How does a binder grip a surface that offers mostly valine, leucine, isoleucine, methionine and phenylalanine, with polar groups scattered among them? Such a site calls for closely fitted nonpolar side chains. Here it belongs to chlorosome envelope protein B from Chlorobiaceae, and the binder is a 92-residue miniprotein that meets it with helices 1 and 3.

Target sequence: MANETQNEAANAVNTLVESAGKLAQMQVEMVTGFIKTSTSAIEPLSKTSMSIAGNIVNTFNEALQNISAAVAQKK

Starting binder: SSKAKADALKREFLDIQIKSLEKNAKIFDQIAKNSTDSDLKKELKKTLKEFKKAIKEIKKNKDTDPDKAIKALLEALLIQNRLMQILIEYLN

Modelled complex:
């Protein structure tokens, strides 16, 4: 019974770590794409790309805040 | 012109990224200041100096050369990923 609660917390941290890694990769791929198309990249920037960029960075910040809390608890 | 519109959109994108990077830099800095683990503190402080310098480079170029600023943004994001990996390894 107690081990299931501890496993759920460890799984939550692992999920957070995995999600943060995926978000970091998405940020790099988005910027790399901009570099490859930068001279004519009006369409990627003019659609919903600003909203998507905002959502990615906000979600990354939330993941970092949760990781920060996890680091503080480990001390 | 099309280039002027593209540059304006690049600057808007860069503003979003800079705000996020600066917010995250504060979180990394707070973790380093509060940590009692000397190896974690050292690694974060060393890498955070690089991160803050990279953010400054983005801001320096954002208005005058947005393409250069976007390339500097890639560098800053890679450093942010190294900061994140330092924390992830500490949690493991």
């Amino acid at each position: 019974m107690a081990n299931e609660t501890q496993n759920e917390a460890a799984n939550a941290v692992n999920t957070l770590v995995e999600s943060a890694g995926k978000l970091a990769q998405m940020q790099v791929e988005m910027v790399t794409g901009f570099i490859k198309t930068s001279t004519s990249a009006i369409e990627p920037l003019s659609k919903t790309s600003m909203s998507i960029a905002g959502n990615i960075v906000n979600t990354f910040n939330e993941a970092l805040q949760n990781i920060s809390a996890a680091v503080a608890q480990k001390k | 012109s099309s280039k002027a519109k593209a540059d304006a959109l690049k600057r808007e994108f860069l503003d979003i990224q800079i705000k996020s990077l600066e917010k995250n830099a504060k979180i990394f800095d707070q973790i380093a200041k509060n940590s009692t683990d000397s190896d974690l503190k050292k690694e974060l402080k060393k890498t955070l100096k690089e991160f803050k310098k990279a953010i400054k480079e983005i801001k320096k170029n954002k208005d005058t050369d947005p393409d250069k600023a976007i390339k500097a943004l890639l560098e800053a994001l890679l450093i942010q990923n190294r900061l994140m990996q330092i924390l992830i390894e500490y949690l493991n």

All structures and binding effects described here are inferred by computation, not observed in experiments. Each round makes replacements in the baseline, the best binder so far.

## Round 1: L74A and L91H

Q: Would the variant with L74A and L91H bind less well than the baseline?

A: Yes, far less well, by prediction. In helix 3, binder Leu74 rests against target Val28, Val31 and Ile35, and binder Leu91 against target Ala70 and Val71. The variant cannot be placed reliably on the target. Lost nonpolar packing is a plausible cause, but neither replacement can be singled out, and both are dropped.

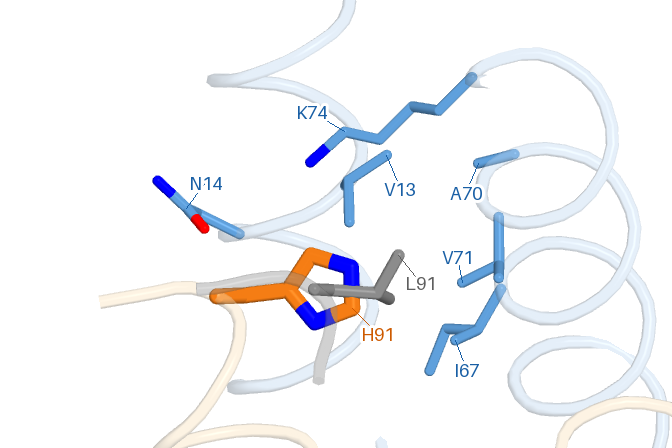
L91H near target Ile67, Ala70 and Val71, with the old side chain gray, the new one orange and target residues blue. Throughout, dashed lines are the polar contacts of just the one model drawn; the text follows the consensus of the predictions, so the two can differ.

## Round 2: N81E

Q: Would you expect N81E to help this binder engage the target?

A: Yes, it is predicted to help. Binder Asn81, in helix 3, touches only target Ala24, whereas glutamate also reaches Gln25 and Val28. Its extra methylene may supply packing while the charged tip stays in water. N81E joins the baseline.

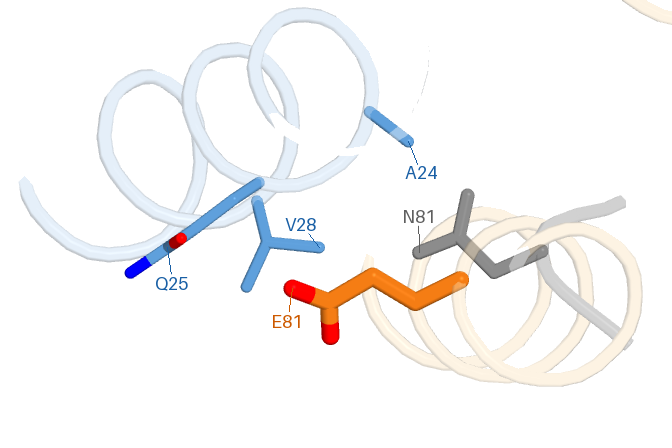
N81E with target Ala24, Gln25 and Val28.

## Round 3: A25L

Q: Does the A25L variant still hold onto the target as well as before?

A: No, its modelled hold is weaker, so alanine stays. Neither side chain at this helix 1 position makes steady target contact. Farther along, binder Ile27, Ile31 and Asn34 lose target Gln65, Val71 and Ala72, respectively, suggesting that the added bulk shifts the helix.

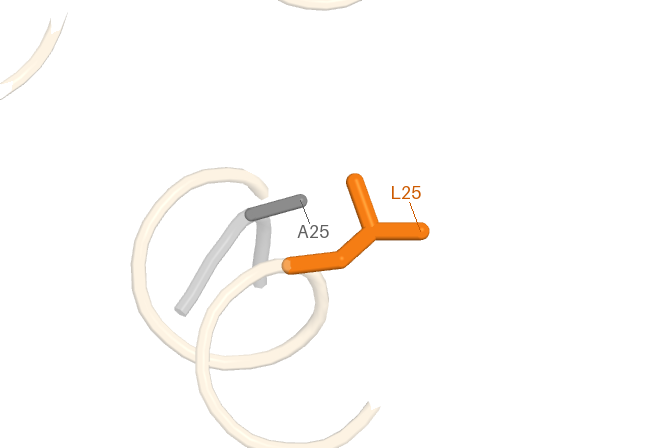
A25L, with no target residue close enough to draw.

## Round 4: F13Y and N34G

Q: What is the call on F13Y with N34G: keep, cut or indifferent?

A: Cut; predicted binding worsens. Binder Phe13, in helix 1, sits among target Met30, Val31, Phe34, Leu45, Met50 and Ala53; tyrosine loses Met30 and Phe34. Glycine gives up binder Asn34's contact with target Ala72. Either a hydroxyl in oily surroundings or a looser helix could be responsible.

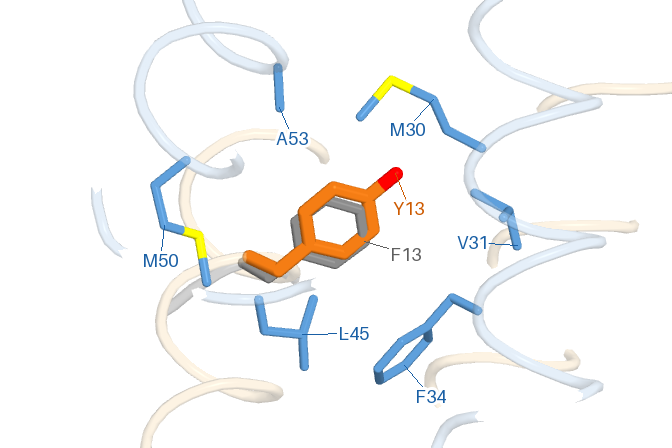
F13Y with target Met30, Val31, Phe34, Leu45 and Met50.

## Round 5: S20A and E81I

Q: What do S20A and E81I together do to predicted binding?

A: Decline, and a large one, so both are dropped. Binder position 20 touches target Val57 as either serine or alanine. Binder Ile81 keeps target Ala24 but loses Gln25 and Val28, which glutamate reaches. This round alone cannot divide the cost between the replacements.

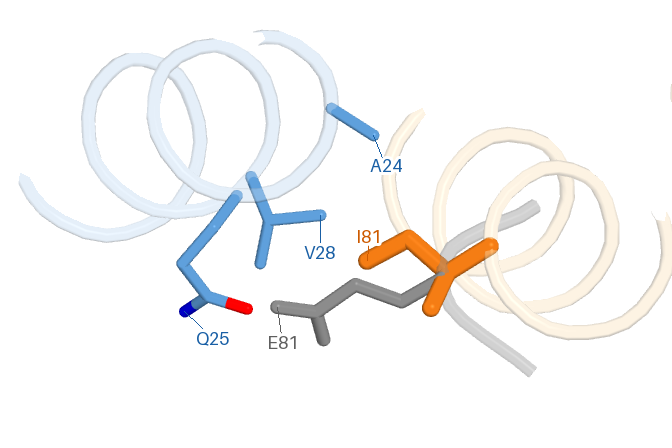
E81I with target Ala24, Gln25 and Val28.

## Round 6: A6M and I31Y

Q: Does the combination of A6M and I31Y favor binding or disfavor it?

A: It strongly disfavors predicted binding and is discarded. Toward opposite ends of helix 1, binder Ala6 meets target Ile42, and binder Ile31 meets target Ser68 and Val71. No dependable complex emerges for the variant. Both new side chains are larger, so crowding at either end is possible.

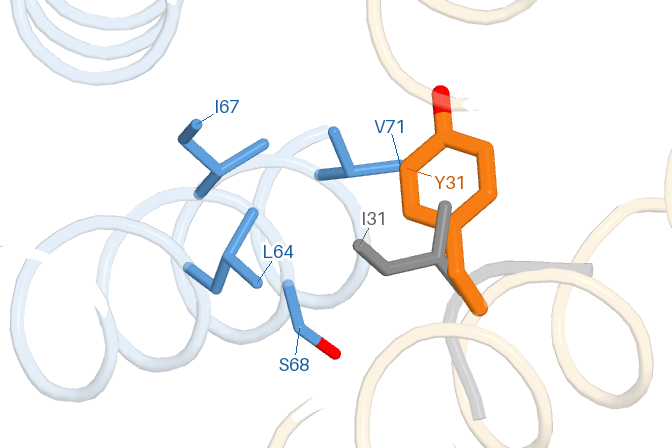
I31Y with target Leu64, Ile67, Ser68 and Val71.

## Round 7: L78K

Q: Would the L78K variant bind less well than the baseline?

A: Yes, computed binding is far weaker, so leucine stays. Binder Leu78, in helix 3, lies against target Val28, while lysine finds no steady partner. Binder Lys10 and Phe13 also lose target Leu45, so in this baseline the replacement seems to disturb packing well beyond its own site.

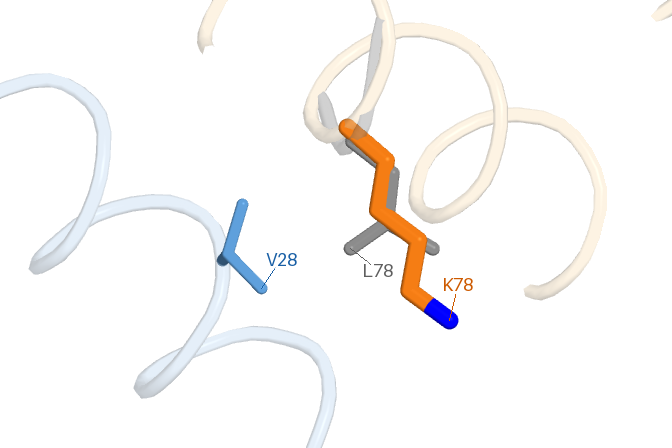
L78K with target Val28.

## Round 8: K71E

Q: Would you expect K71E to help this binder engage the target?

A: No, modelled engagement seems unaffected, and the baseline stands. Lysine and glutamate at this helix 3 position both only graze target Ile35. Reversing the charge probably matters little at the rim of the interface.

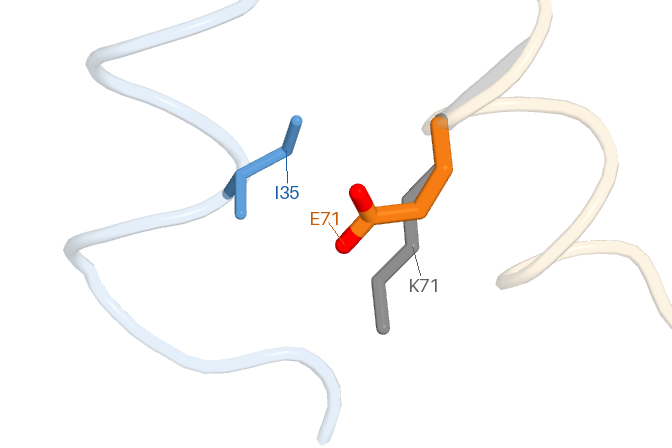
K71E with target Ile35.

## Round 9: S20N and I27W

Q: With S20N and I27W, does the binder still hold on as well as before?

A: No, its predicted hold is much weaker, and neither is kept. In helix 1, binder Ser20 faces target Val57, and binder Ile27 lies against target Leu64 and Gln65. The variant's placement is too uncertain to assign contacts. Either larger side chain might force the helices apart.

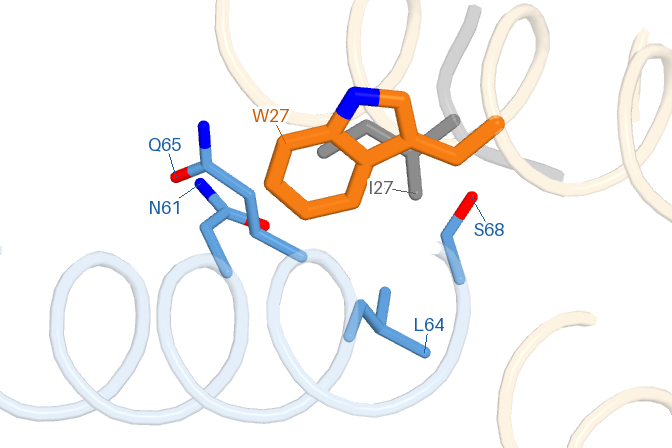
I27W with target Asn61, Leu64, Gln65 and Ser68.

## Round 10: K71Y

Q: Keep, cut or indifferent: what is the call on K71Y?

A: Indifferent; computed binding is about flat, so lysine stays. Binder Tyr71 settles against target Ile35, which lysine only brushes. An added contact need not bring an advantage.

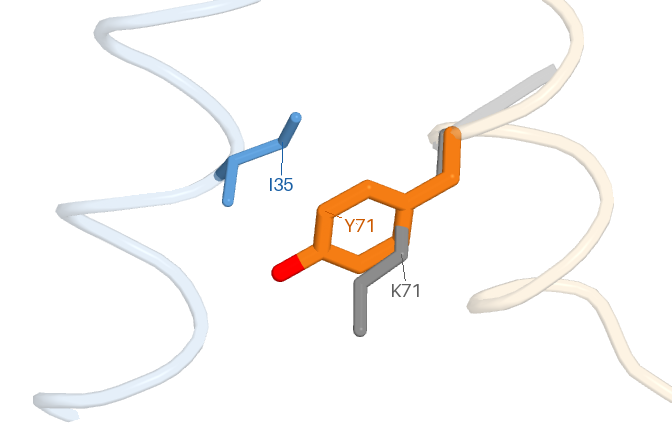
K71Y with target Ile35.

## Round 11: E81I

Q: Which word describes the predicted binding consequence of E81I alone?

A: Decline. Binder Ile81 again keeps target Ala24 and loses Gln25 and Val28, so glutamate stays. Reach appears to matter more here than hydrophobicity. The drop is smaller than in round 5, suggesting that S20A adds a cost there, although its unchanged contact does not explain why.

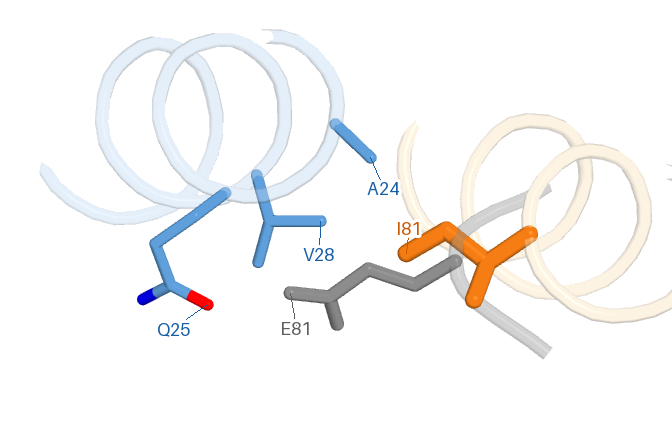
E81I beside target Ala24, Gln25 and Val28.

## Round 12: I88V

Q: Does I88V favor binding or disfavor it?

A: It is predicted to disfavor binding, so isoleucine stays. Late in helix 3, both side chains touch target Val17, but valine is a carbon smaller and may fill the space less well. Distant contacts shift too, with binder Ala6 losing target Ile42.

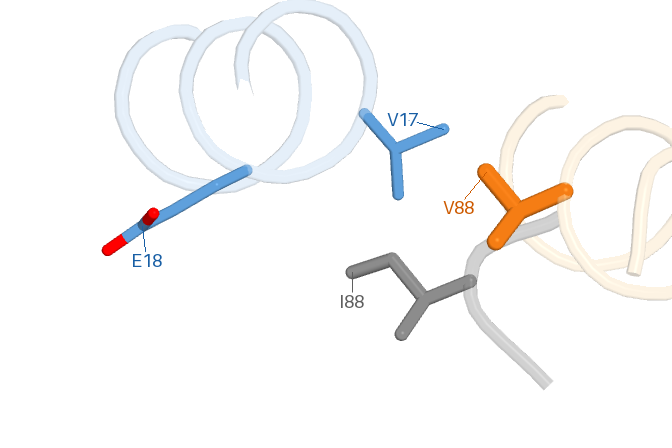
I88V with target Val17 and Glu18.

## Round 13: L73M and L74F

Q: Would the variant with L73M and L74F bind less well than the baseline?

A: Yes, it is expected to bind far less well, and both leucines stay. Binder Met73 retains leucine's contact with target Val31, and binder Phe74 adds target Val31 to Ile35. In helix 1, however, binder Ala6, Leu9 and Lys10 lose target Ile42, Met50 and Leu45, respectively. Reshaping helix 3 may tilt the binder, though neither replacement is tested alone.

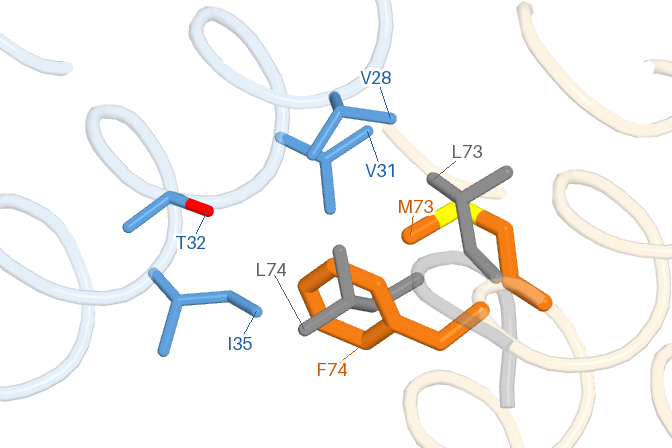
L74F and L73M with target Val28, Val31, Thr32 and Ile35.

## Round 14: Q17F and I58V

Q: Would you expect Q17F with I58V to help this binder engage the target?

A: Yes, the pair is predicted to help. Binder Gln17, in helix 1, only skims target Gln27, Met30, Ala53 and Val57. Phenylalanine makes firm contact with target Gln27, Val31, Ala53 and Val57, plausibly filling a mostly nonpolar hollow. Binder position 58, in helix 2, has no steady target contact before or after. The ring offers the more visible explanation, but its effect is not isolated. Both replacements join the baseline.

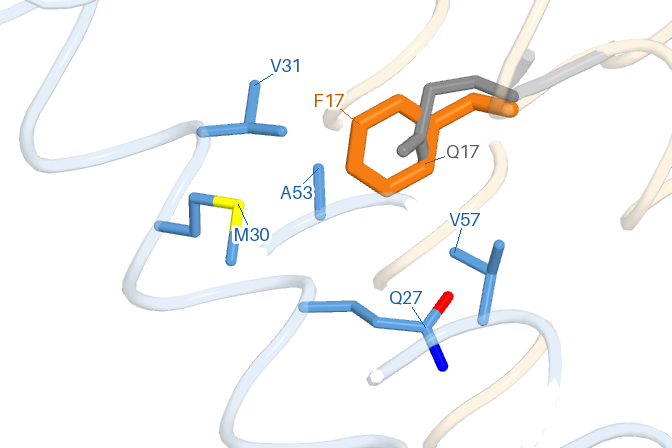
Q17F with target Gln27, Met30, Val31, Ala53 and Val57.

## Round 15: L78K

Q: On the baseline carrying Q17F and I58V, does the L78K variant hold on as well as before?

A: Yes, about as well, by prediction, though it is not adopted. Unlike in round 7, binder Lys78 preserves leucine's contact with target Val28, presumably through its methylenes. Better packing elsewhere may now steady the complex, so a replacement's cost can depend on its background.

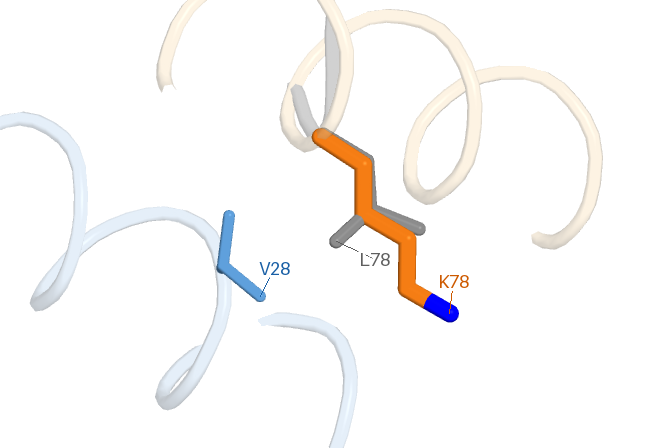
L78K beside target Val28.

## Round 16: L9I and K71E

Q: What is the call on L9I with K71E: keep, cut or indifferent?

A: Indifferent; predicted binding is essentially flat, and the baseline stands. In helix 1, binder Ile9 keeps target Ile42 but trades Leu45 and Met50 for Glu43 and Ser46. Binder Lys5 gains a salt bridge to target Glu43, while binder Glu71, like lysine, scarcely reaches target Ile35. Gains and losses may cancel.

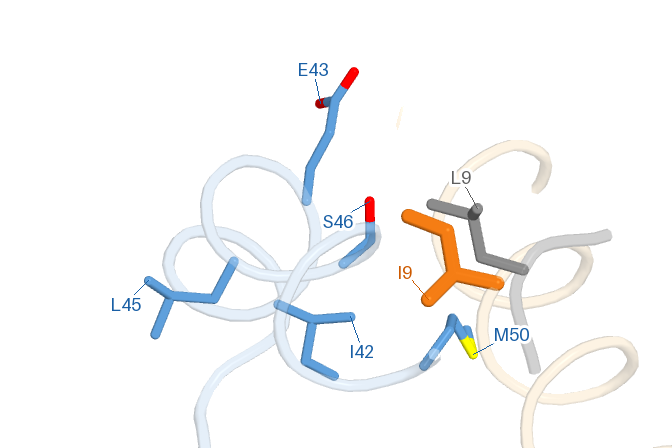
L9I with target Ile42, Glu43, Leu45, Ser46 and Met50.

## Round 17: F13D

Q: What is the predicted binding consequence of F13D?

A: Decline. Binder Phe13 contacts target Met30, Val31, Leu45 and Met50, whereas aspartate retains only Met50. Binder Leu9 and Glu12 also lose target Met50. A short, charged side chain probably cannot fill this oily patch and is costly to strip of water. Phenylalanine stays.

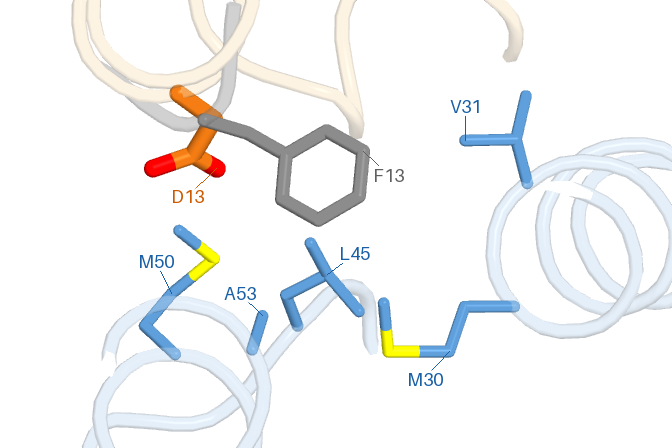
F13D with target Met30, Val31, Leu45, Met50 and Ala53.

## What this target wants

The best design overall comes from round 14 and carries Q17F, I58V and N81E. It is predicted to bind far better than the start, with a confidently modelled interface.

Final binder: SSKAKADALKREFLDIFIKSLEKNAKIFDQIAKNSTDSDLKKELKKTLKEFKKAIKEVKKNKDTDPDKAIKALLEALLIQERLMQILIEYLN

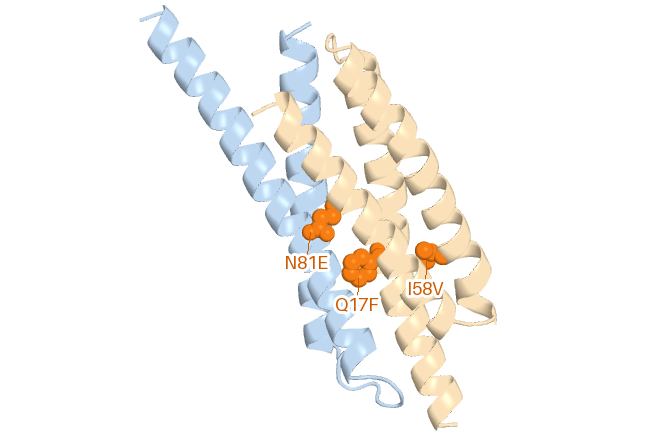
The final complex, with the target pale blue, the binder pale orange and side chains that differ from the start as orange spheres.

The predictions favor a closely fitted nonpolar face across two helices. In helix 1, they favor aromatic rings at binder Phe13 and Phe17, against the target patch around Val31, Met50 and Val57. Farther along, the design retains small Ser20 and aliphatic Ile27 and Ile31, while binder Asn24 hydrogen-bonds to target Asn61.

In helix 3, they favor binder Leu73 and Leu74 against target Val28, Val31 and Ile35, and binder Ile88 against target Val17. At binder position 81, glutamate reaches target Gln25 and Val28 and fares better than asparagine or isoleucine. Binder position 71 tolerates varied chemistry, while leucine is the safer choice at 78.

The predictions argue against aspartate at binder position 13, a trimmed side chain at 88 and added bulk at 25, even though 25 makes no steady target contact. Enlarging binder positions 6, 20, 27 or 31, or reshaping 73, 74 or 91, also looks risky, but that evidence comes only from paired replacements.